# Mutational analysis of a nanobody designed against an Aggregatilinea response regulator

Target, an Aggregatilinea response regulator (possibly a single domain of it): MPKILVVEDDGDLLYLYGTVLTRRGYGIEPVKRSADALLHLTNEPFDLIILDIGMPDISGLRILEFTHGDARLKQIPVIVVSANEQNASSARAWGVQHFFVKPVKMQDLVTLVDRLLQSSGGETGQT

Starting nanobody, numbered sequentially along the chain: DVQLQASGGGSVQAGGSLRLSCVASQNVSRMEFMGWYRQVPGSQRERVALIAEDLTYYAGSVEGRFTISRDNAKNSIYLQMNNLKPEDSAVYYCRAGAKGSYWGQGTQVTVSS

In silico complex, binder last:
Amino acid sequence: MPKILVVEDDGDLLYLYGTVLTRRGYGIEPVKRSADALLHLTNEPFDLIILDIGMPDISGLRILEFTHGDARLKQIPVIVVSANEQNASSARAWGVQHFFVKPVKMQDLVTLVDRLLQSSGGETGQT
Amino acid sequence: DVQLQASGGGSVQAGGSLRLSCVASQNVSRMEFMGWYRQVPGSQRERVALIAEDLTYYAGSVEGRFTISRDNAKNSIYLQMNNLKPEDSAVYYCRAGAKGSYWGQGTQVTVSS
Repeated sequence: MPKILVVEDDGDLLYLYGTVLTRRGYGIEPVKRSADALLHLTNEPFDLIILDIGMPDISGLRILEFTHGDARLKQIPVIVVSANEQNASSARAWGVQHFFVKPVKMQDLVTLVDRLLQSSGGETGQT
Repeated sequence: DVQLQASGGGSVQAGGSLRLSCVASQNVSRMEFMGWYRQVPGSQRERVALIAEDLTYYAGSVEGRFTISRDNAKNSIYLQMNNLKPEDSAVYYCRAGAKGSYWGQGTQVTVSS
């Protein structure tokens, strides 16, 4: 069962993400603070990180810096969500390939999560 | 800032219906989510229903009886409450989630047996 770390400081939005993704059959570790996210990343494996932060939020930067600087963790795909579209290039500088501008359509998020986790075996067939 | 104005509360007999409205001062389509909460004196507010873009959530105690909806043209969300029970009596609040938490004033719902 793929396991997803979801970092979001609003408890209601975090609950909504968790509900949607659990219904898709994923394991969810919900966290509100960057310190808790870093602790979980140190102690257990994840297949995907969903990071709901504003850029240049220092807590978001710490998580991205931490994962990018670790050979094991940098292989984990990261989806960043942000209210500010202008942060997309900054997120790409930390190796983030997937960026949503809030408000996020939950079906679009689920579709991307499914694609990333169902194709973790190296889907390369695009022309 | 987002300002929220909730209305539509009142008194009804058990089994009755009410429709709550919440009007926002900004486009509701720009909110990450909106929701309805309720509070009985002496208790914490509880989550009743949430609506995001294409998704809704309901507390188990109201699922099948309550429906949350959004009307972008009127900058409003609604809570249709059917088959009301005395335990649904509370002050109902709407909330908008954005960068920050915005709450409306409460509207009283009273359900008599």

All structures and binding outcomes here are computed predictions, not experimental measurements.

## 1. Ser29Gly and Asp54Ser

In the starting nanobody, the initial reference, CDR1 Ser29 grazes target Pro103. CDR2 Asp54 rests against target Lys105 and hydrogen-bonds to the backbone of Met106 and Gln107. Given Ser29Gly and Asp54Ser, predicted binding stays about level, and the reference stands. Neither new residue keeps a steady contact, but binder Glu32 gains a hydrogen bond to the target Val104 backbone and binder Arg47 packs against target Asp12, possibly compensating.

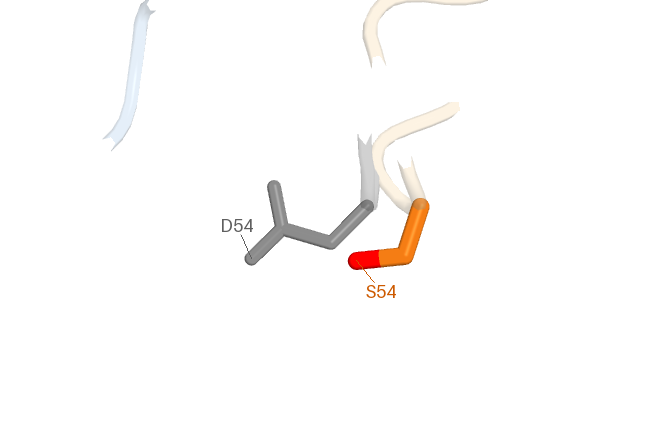
Asp54Ser, with the old binder overlaid on the new pose: old side chain gray, new orange, and target residues (none close enough here) blue. Dashes in these pictures mark polar contacts in a single prediction; the text counts only contacts that most of the models share.

## 2. Ser29Thr and Asp54Gly

This candidate again replaces Ser29, beside target Pro103, and Asp54, against target Lys105 to Gln107. Its predicted affinity is roughly maintained, leaving the reference unchanged. Neither Thr29 nor Gly54 steadily engages the target, suggesting that both original side chains are dispensable in this background.

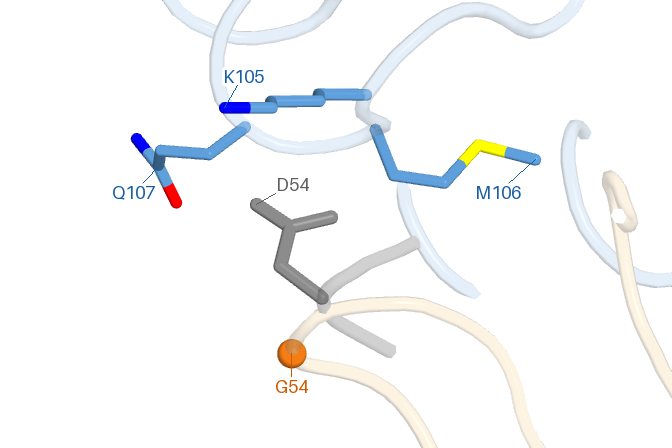
Asp54Gly with target Lys105, Met106 and Gln107.

## 3. Arg95Glu

CDR3 Arg95 forms salt bridges with target Asp10 and Asp12. In the Arg95Glu variant, the modelled interaction is weakened, and the mutation is dropped. No reliable binding geometry emerges. Placing a carboxylate beside the target's aspartates probably turns attraction into repulsion.

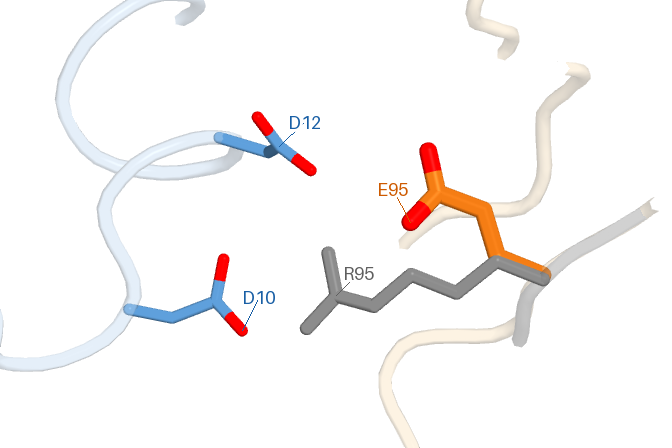
Arg95Glu overlaid on the reference pose, with target Asp10 and Asp12.

## 4. Ser29His and Arg95Tyr

Ser29 lies at the edge of target Pro103, while Arg95 pairs with target Asp10 and Asp12. Carrying Ser29His and Arg95Tyr, the complex is predicted to be less stable than the reference, which is retained. The binder's placement is uncertain. Tyrosine cannot form salt bridges here, a likely cause, although His29 may contribute.

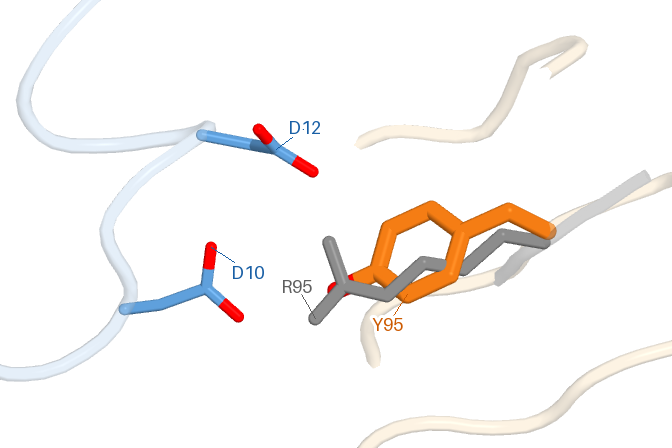
Arg95Tyr overlaid on the reference pose, with target Asp10 and Asp12.

## 5. Ala52Val and Asp54Thr

In CDR2, Ala52 brushes target Leu16, and Asp54 contacts target Lys105 to Gln107. With Ala52Val and Asp54Thr, the complex is expected to be less stable, so neither is kept. No dependable pose is available to explain this. Both new side chains are beta-branched and could crowd or distort the loop.

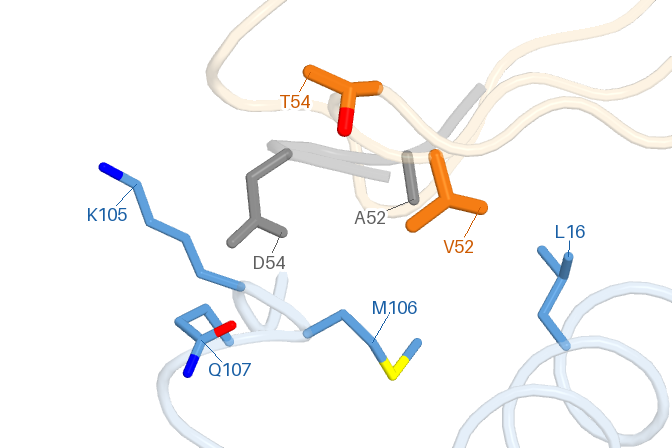
Ala52Val and Asp54Thr with target Leu16, Lys105, Met106 and Gln107.

## 6. Ala52Ser and Arg95Pro

Ala52 makes marginal contact with target Leu16, and Arg95 bridges target Asp10 and Asp12. Given Ala52Ser and Arg95Pro, predicted binding drops, and the candidate is discarded. Its orientation on the target is unresolved. Proline removes the charge and constrains the backbone, either of which could matter; the effect of Ser52 cannot be separated.

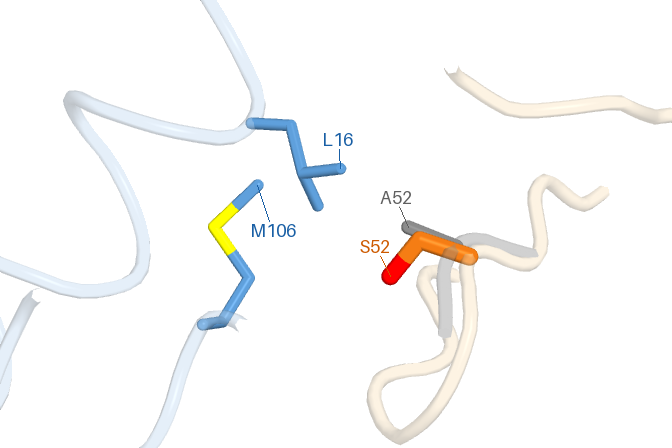
Ala52Ser overlaid on the reference pose, with target Leu16 and Met106.

## 7. Arg95Thr

A small, neutral residue replaces Arg95, the partner of target Asp10 and Asp12. The variant's predicted affinity decreases, and arginine stays. Again, no trustworthy pose results. This single mutation suggests that losing arginine's charge and reach is costly even without introducing repulsion.

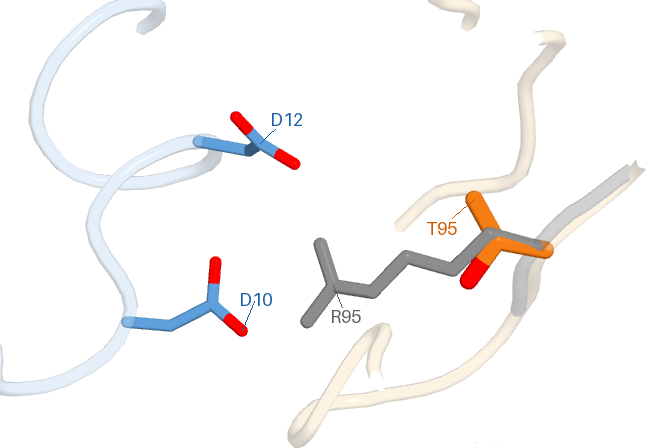
Arg95Thr overlaid on the reference pose, with target Asp10 and Asp12.

## 8. Met31Phe and Tyr57Val

CDR1 Met31 skims target Pro103, while CDR2 Tyr57 packs against and hydrogen-bonds to target Tyr15. In the Met31Phe/Tyr57Val variant, the modelled interaction is greatly strengthened, and this candidate becomes the reference. Phe31 remains peripheral. Val57 gives up the hydrogen bond but nestles against target Tyr15, Leu16 and Thr19. A compact hydrophobic group plausibly fits this helical face better, though neither mutation is tested alone.

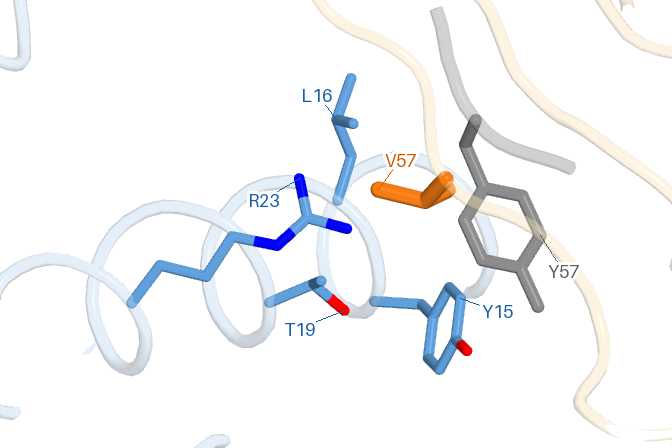
Tyr57Val with target Tyr15, Leu16, Thr19 and Arg23.

## 9. Arg30Met and Arg95His

CDR1 Arg30 lightly contacts target Pro103, and Arg95 still pairs with target Asp10 and Asp12. Carrying Arg30Met and Arg95His, the modelled complex appears less stable than the reference, and both are rejected. Met30 stays marginal, and binder Leu50 shifts from target Asp12 to Tyr15. His95 hydrogen-bonds to target Asp12, but this shorter, mostly neutral residue probably cannot make up for the salt bridges.

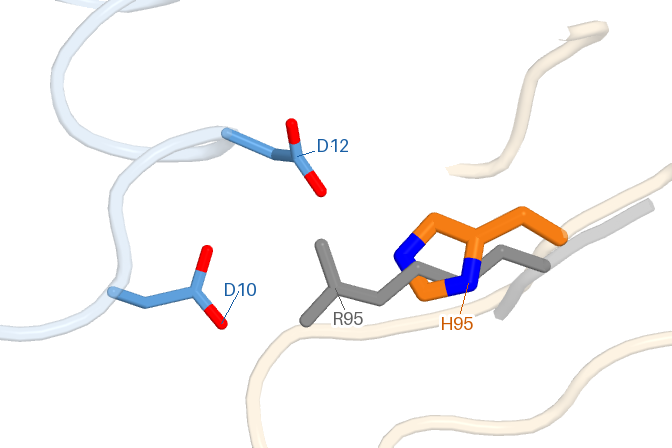
Arg95His with target Asp10 and Asp12.

## 10. Glu53Trp and Asp54Leu

In the current reference, CDR2 Glu53 lies against target Lys105, and Asp54 only grazes target Gln107. With Glu53Trp and Asp54Leu, the complex is expected to be about as stable as before, and the reference stands. Trp53 and Leu54 reproduce those contacts, suggesting that negative charge is not essential here and that hydrophobic bulk adds little.

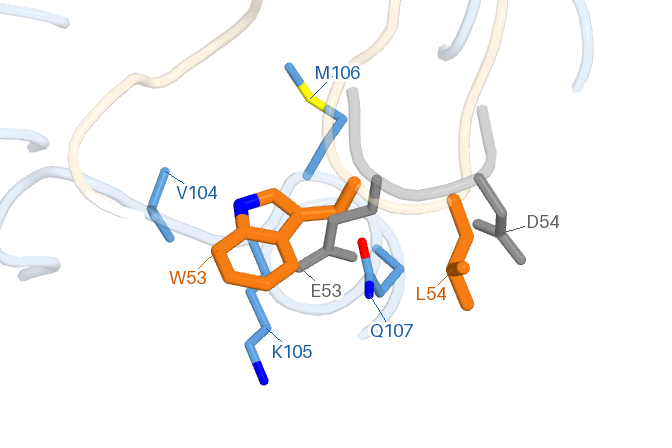
Glu53Trp and Asp54Leu with target Val104, Lys105, Met106 and Gln107.

## 11. Leu55Tyr

CDR2 Leu55 packs against target Val20, Met106 and Gln107. Given Leu55Tyr, predicted binding rises, and the candidate becomes the reference. Tyr55 retains the Val20 and Met106 contacts and hydrogen-bonds to target Arg23, while binder Asp54 settles against target Lys105 and Met106. Tyrosine seems suited to a hydrophobic patch with a polar rim, its ring covering the patch and its hydroxyl reaching the edge.

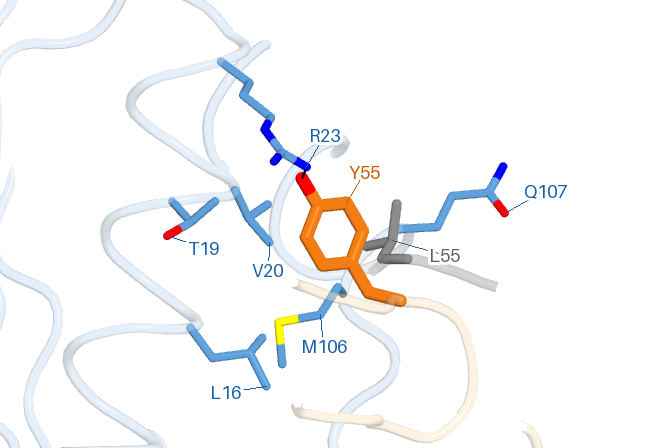
Leu55Tyr with target Leu16, Thr19, Val20, Arg23, Met106 and Gln107.

## 12. Glu32Asp and Gly97Lys

CDR1 Glu32 contacts target Leu13, Lys102 and Pro103 and hydrogen-bonds to the Val104 backbone. CDR3 Gly97 has no steady partner. The Glu32Asp/Gly97Lys variant's predicted affinity increases, making it the new reference. The shorter Asp32 keeps only the Leu13 and Lys102 contacts, while Lys97 reaches target Asp10. Extra positive charge near the target's aspartates may help, but either mutation could be responsible.

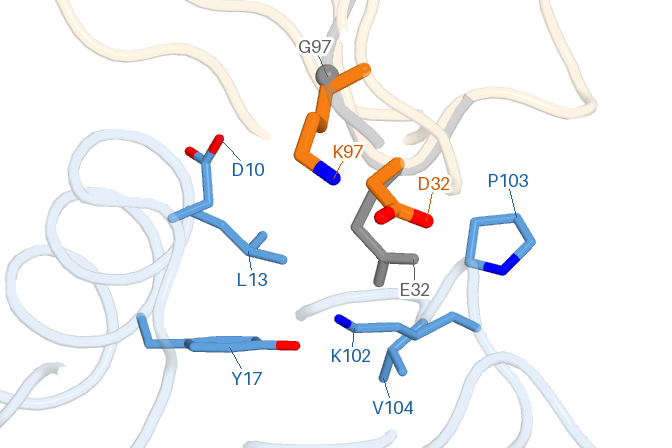
Glu32Asp and Gly97Lys with target Asp10, Leu13, Tyr17, Lys102, Pro103 and Val104.

## 13. Phe31Trp and Tyr55Trp

Phe31 brushes target Pro103. Tyr55 sits against target Thr19, Val20 and Met106 and hydrogen-bonds to Arg23. In the Phe31Trp/Tyr55Trp variant, the modelled interaction is greatly weakened, and neither mutation is adopted. Trp31 remains peripheral, while Trp55 contacts target Leu16, Val20 and Met106 but loses Thr19 and the Arg23 bond. The missing hydroxyl and larger ring may explain the decline, though Trp31 could share in it.

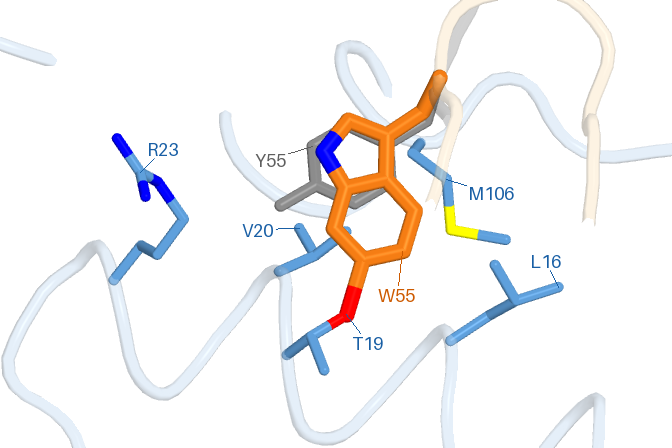
Tyr55Trp with target Leu16, Thr19, Val20, Arg23 and Met106.

## 14. Leu50Val and Asp54Ala

CDR2 Leu50 packs against target Asp12 and Leu16. Asp54 now contacts target Lys105 and Met106 and hydrogen-bonds to the Met106 and Gln107 backbone. Carrying Leu50Val and Asp54Ala, the modelled complex appears far less stable than the reference, which is retained.

Val50 only just reaches target Leu16, and Ala54 makes no steady contact. Binder Glu53 picks up a hydrogen bond to the target Met106 backbone, and binder Tyr55 turns from target Arg23 to Gln107. Since earlier candidates tolerate serine, glycine or leucine at position 54, shortening Leu50 is the likelier cause, although Asp54 may matter more alongside Tyr55.

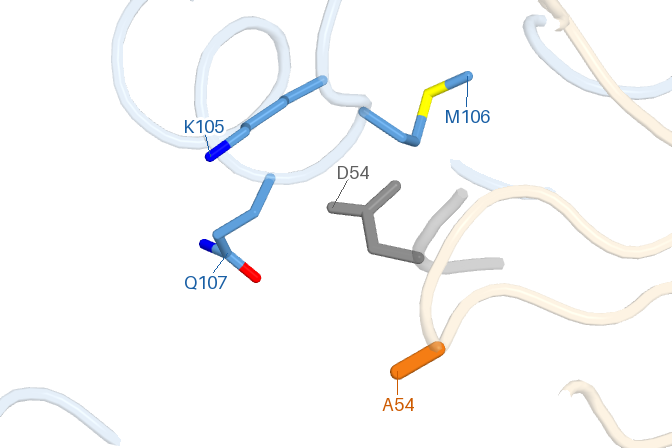
Asp54Ala with target Lys105, Met106 and Gln107.

## 15. Ala98Tyr and Lys99Arg

In CDR3, Ala98 has no steady target contact, and Lys99 rests on target Ala83. With Ala98Tyr and Lys99Arg, the complex is expected to be roughly as stable as before, so the reference is unchanged. Tyr98 finds no partner and Arg99 only skims Ala83, while binder Lys97 forms a salt bridge with target Asp10. These small changes may offset each other.

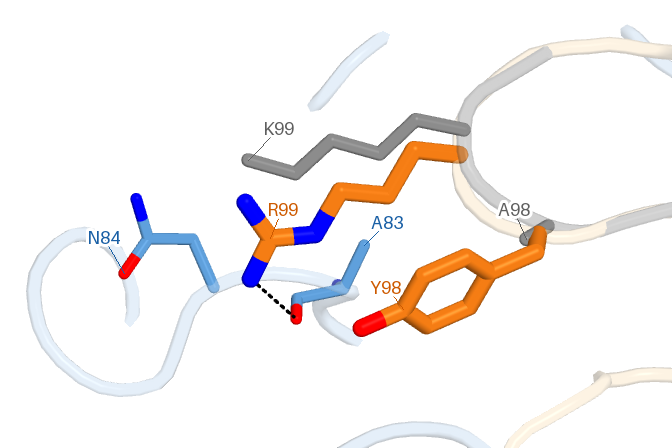
Lys99Arg and Ala98Tyr with target Ala83 and Asn84.

## 16. Arg30Ser and Tyr58Leu

Arg30 grazes target Pro103, and CDR2 Tyr58 grazes target Tyr15. Given Arg30Ser and Tyr58Leu, predicted binding stays about level, and neither is carried forward. Ser30 remains marginal, Leu58 has no steady contact, and binder Asp32 loses its packing against target Leu13. Both mutated positions appear too peripheral to matter much.

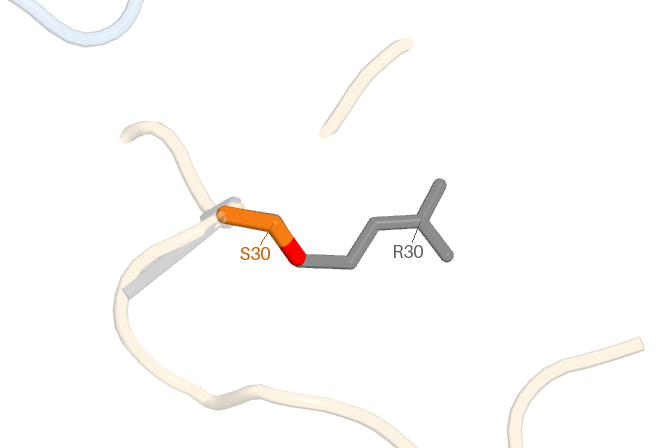
Arg30Ser, with no target residue close enough to be drawn.

## Final design and target preferences

The best design is candidate 12, carrying Met31Phe, Glu32Asp, Leu55Tyr, Tyr57Val and Gly97Lys. It is predicted to bind far better than the starting nanobody, with a confidently modelled interface.

Final sequence: DVQLQASGGGSVQAGGSLRLSCVASQNVSRFDFMGWYRQVPGSQRERVALIAEDYTVYAGSVEGRFTISRDNAKNSIYLQMNNLKPEDSAVYYCRAKAKGSYWGQGTQVTVSS

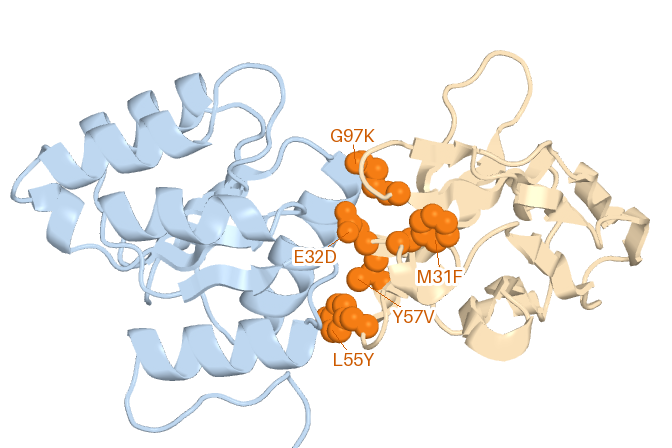
The final complex, with the target pale blue, the binder pale orange and side chains that differ from the start as orange spheres.

At target Asp10 and Asp12, the predictions favor long, positively charged side chains. Binder Arg95 has the strongest support, since every candidate replacing it fares worse, and Lys97 may reinforce it. Binder Phe33 and framework residues Tyr37 and Arg47 also engage target Asp12, but their importance is untested.

Along the target's helical face, from Tyr15 to Arg23 and including nearby Met106, the predictions favor well-fitted hydrophobic groups: leucine at binder position 50, compact valine at 57, and tyrosine at 55, where it can also hydrogen-bond to target Arg23. Only the tyrosine's benefit is isolated by a single mutation. Binder positions 29, 30, 53, 58, 98 and 99 appear more permissive, as does 54 before Tyr55 is introduced.

The predictions argue against acidic or neutral replacements for Arg95. Less certainly, because these changes come paired with others, they also disfavor shortening Leu50, replacing Ala52 and enlarging Tyr55 to tryptophan.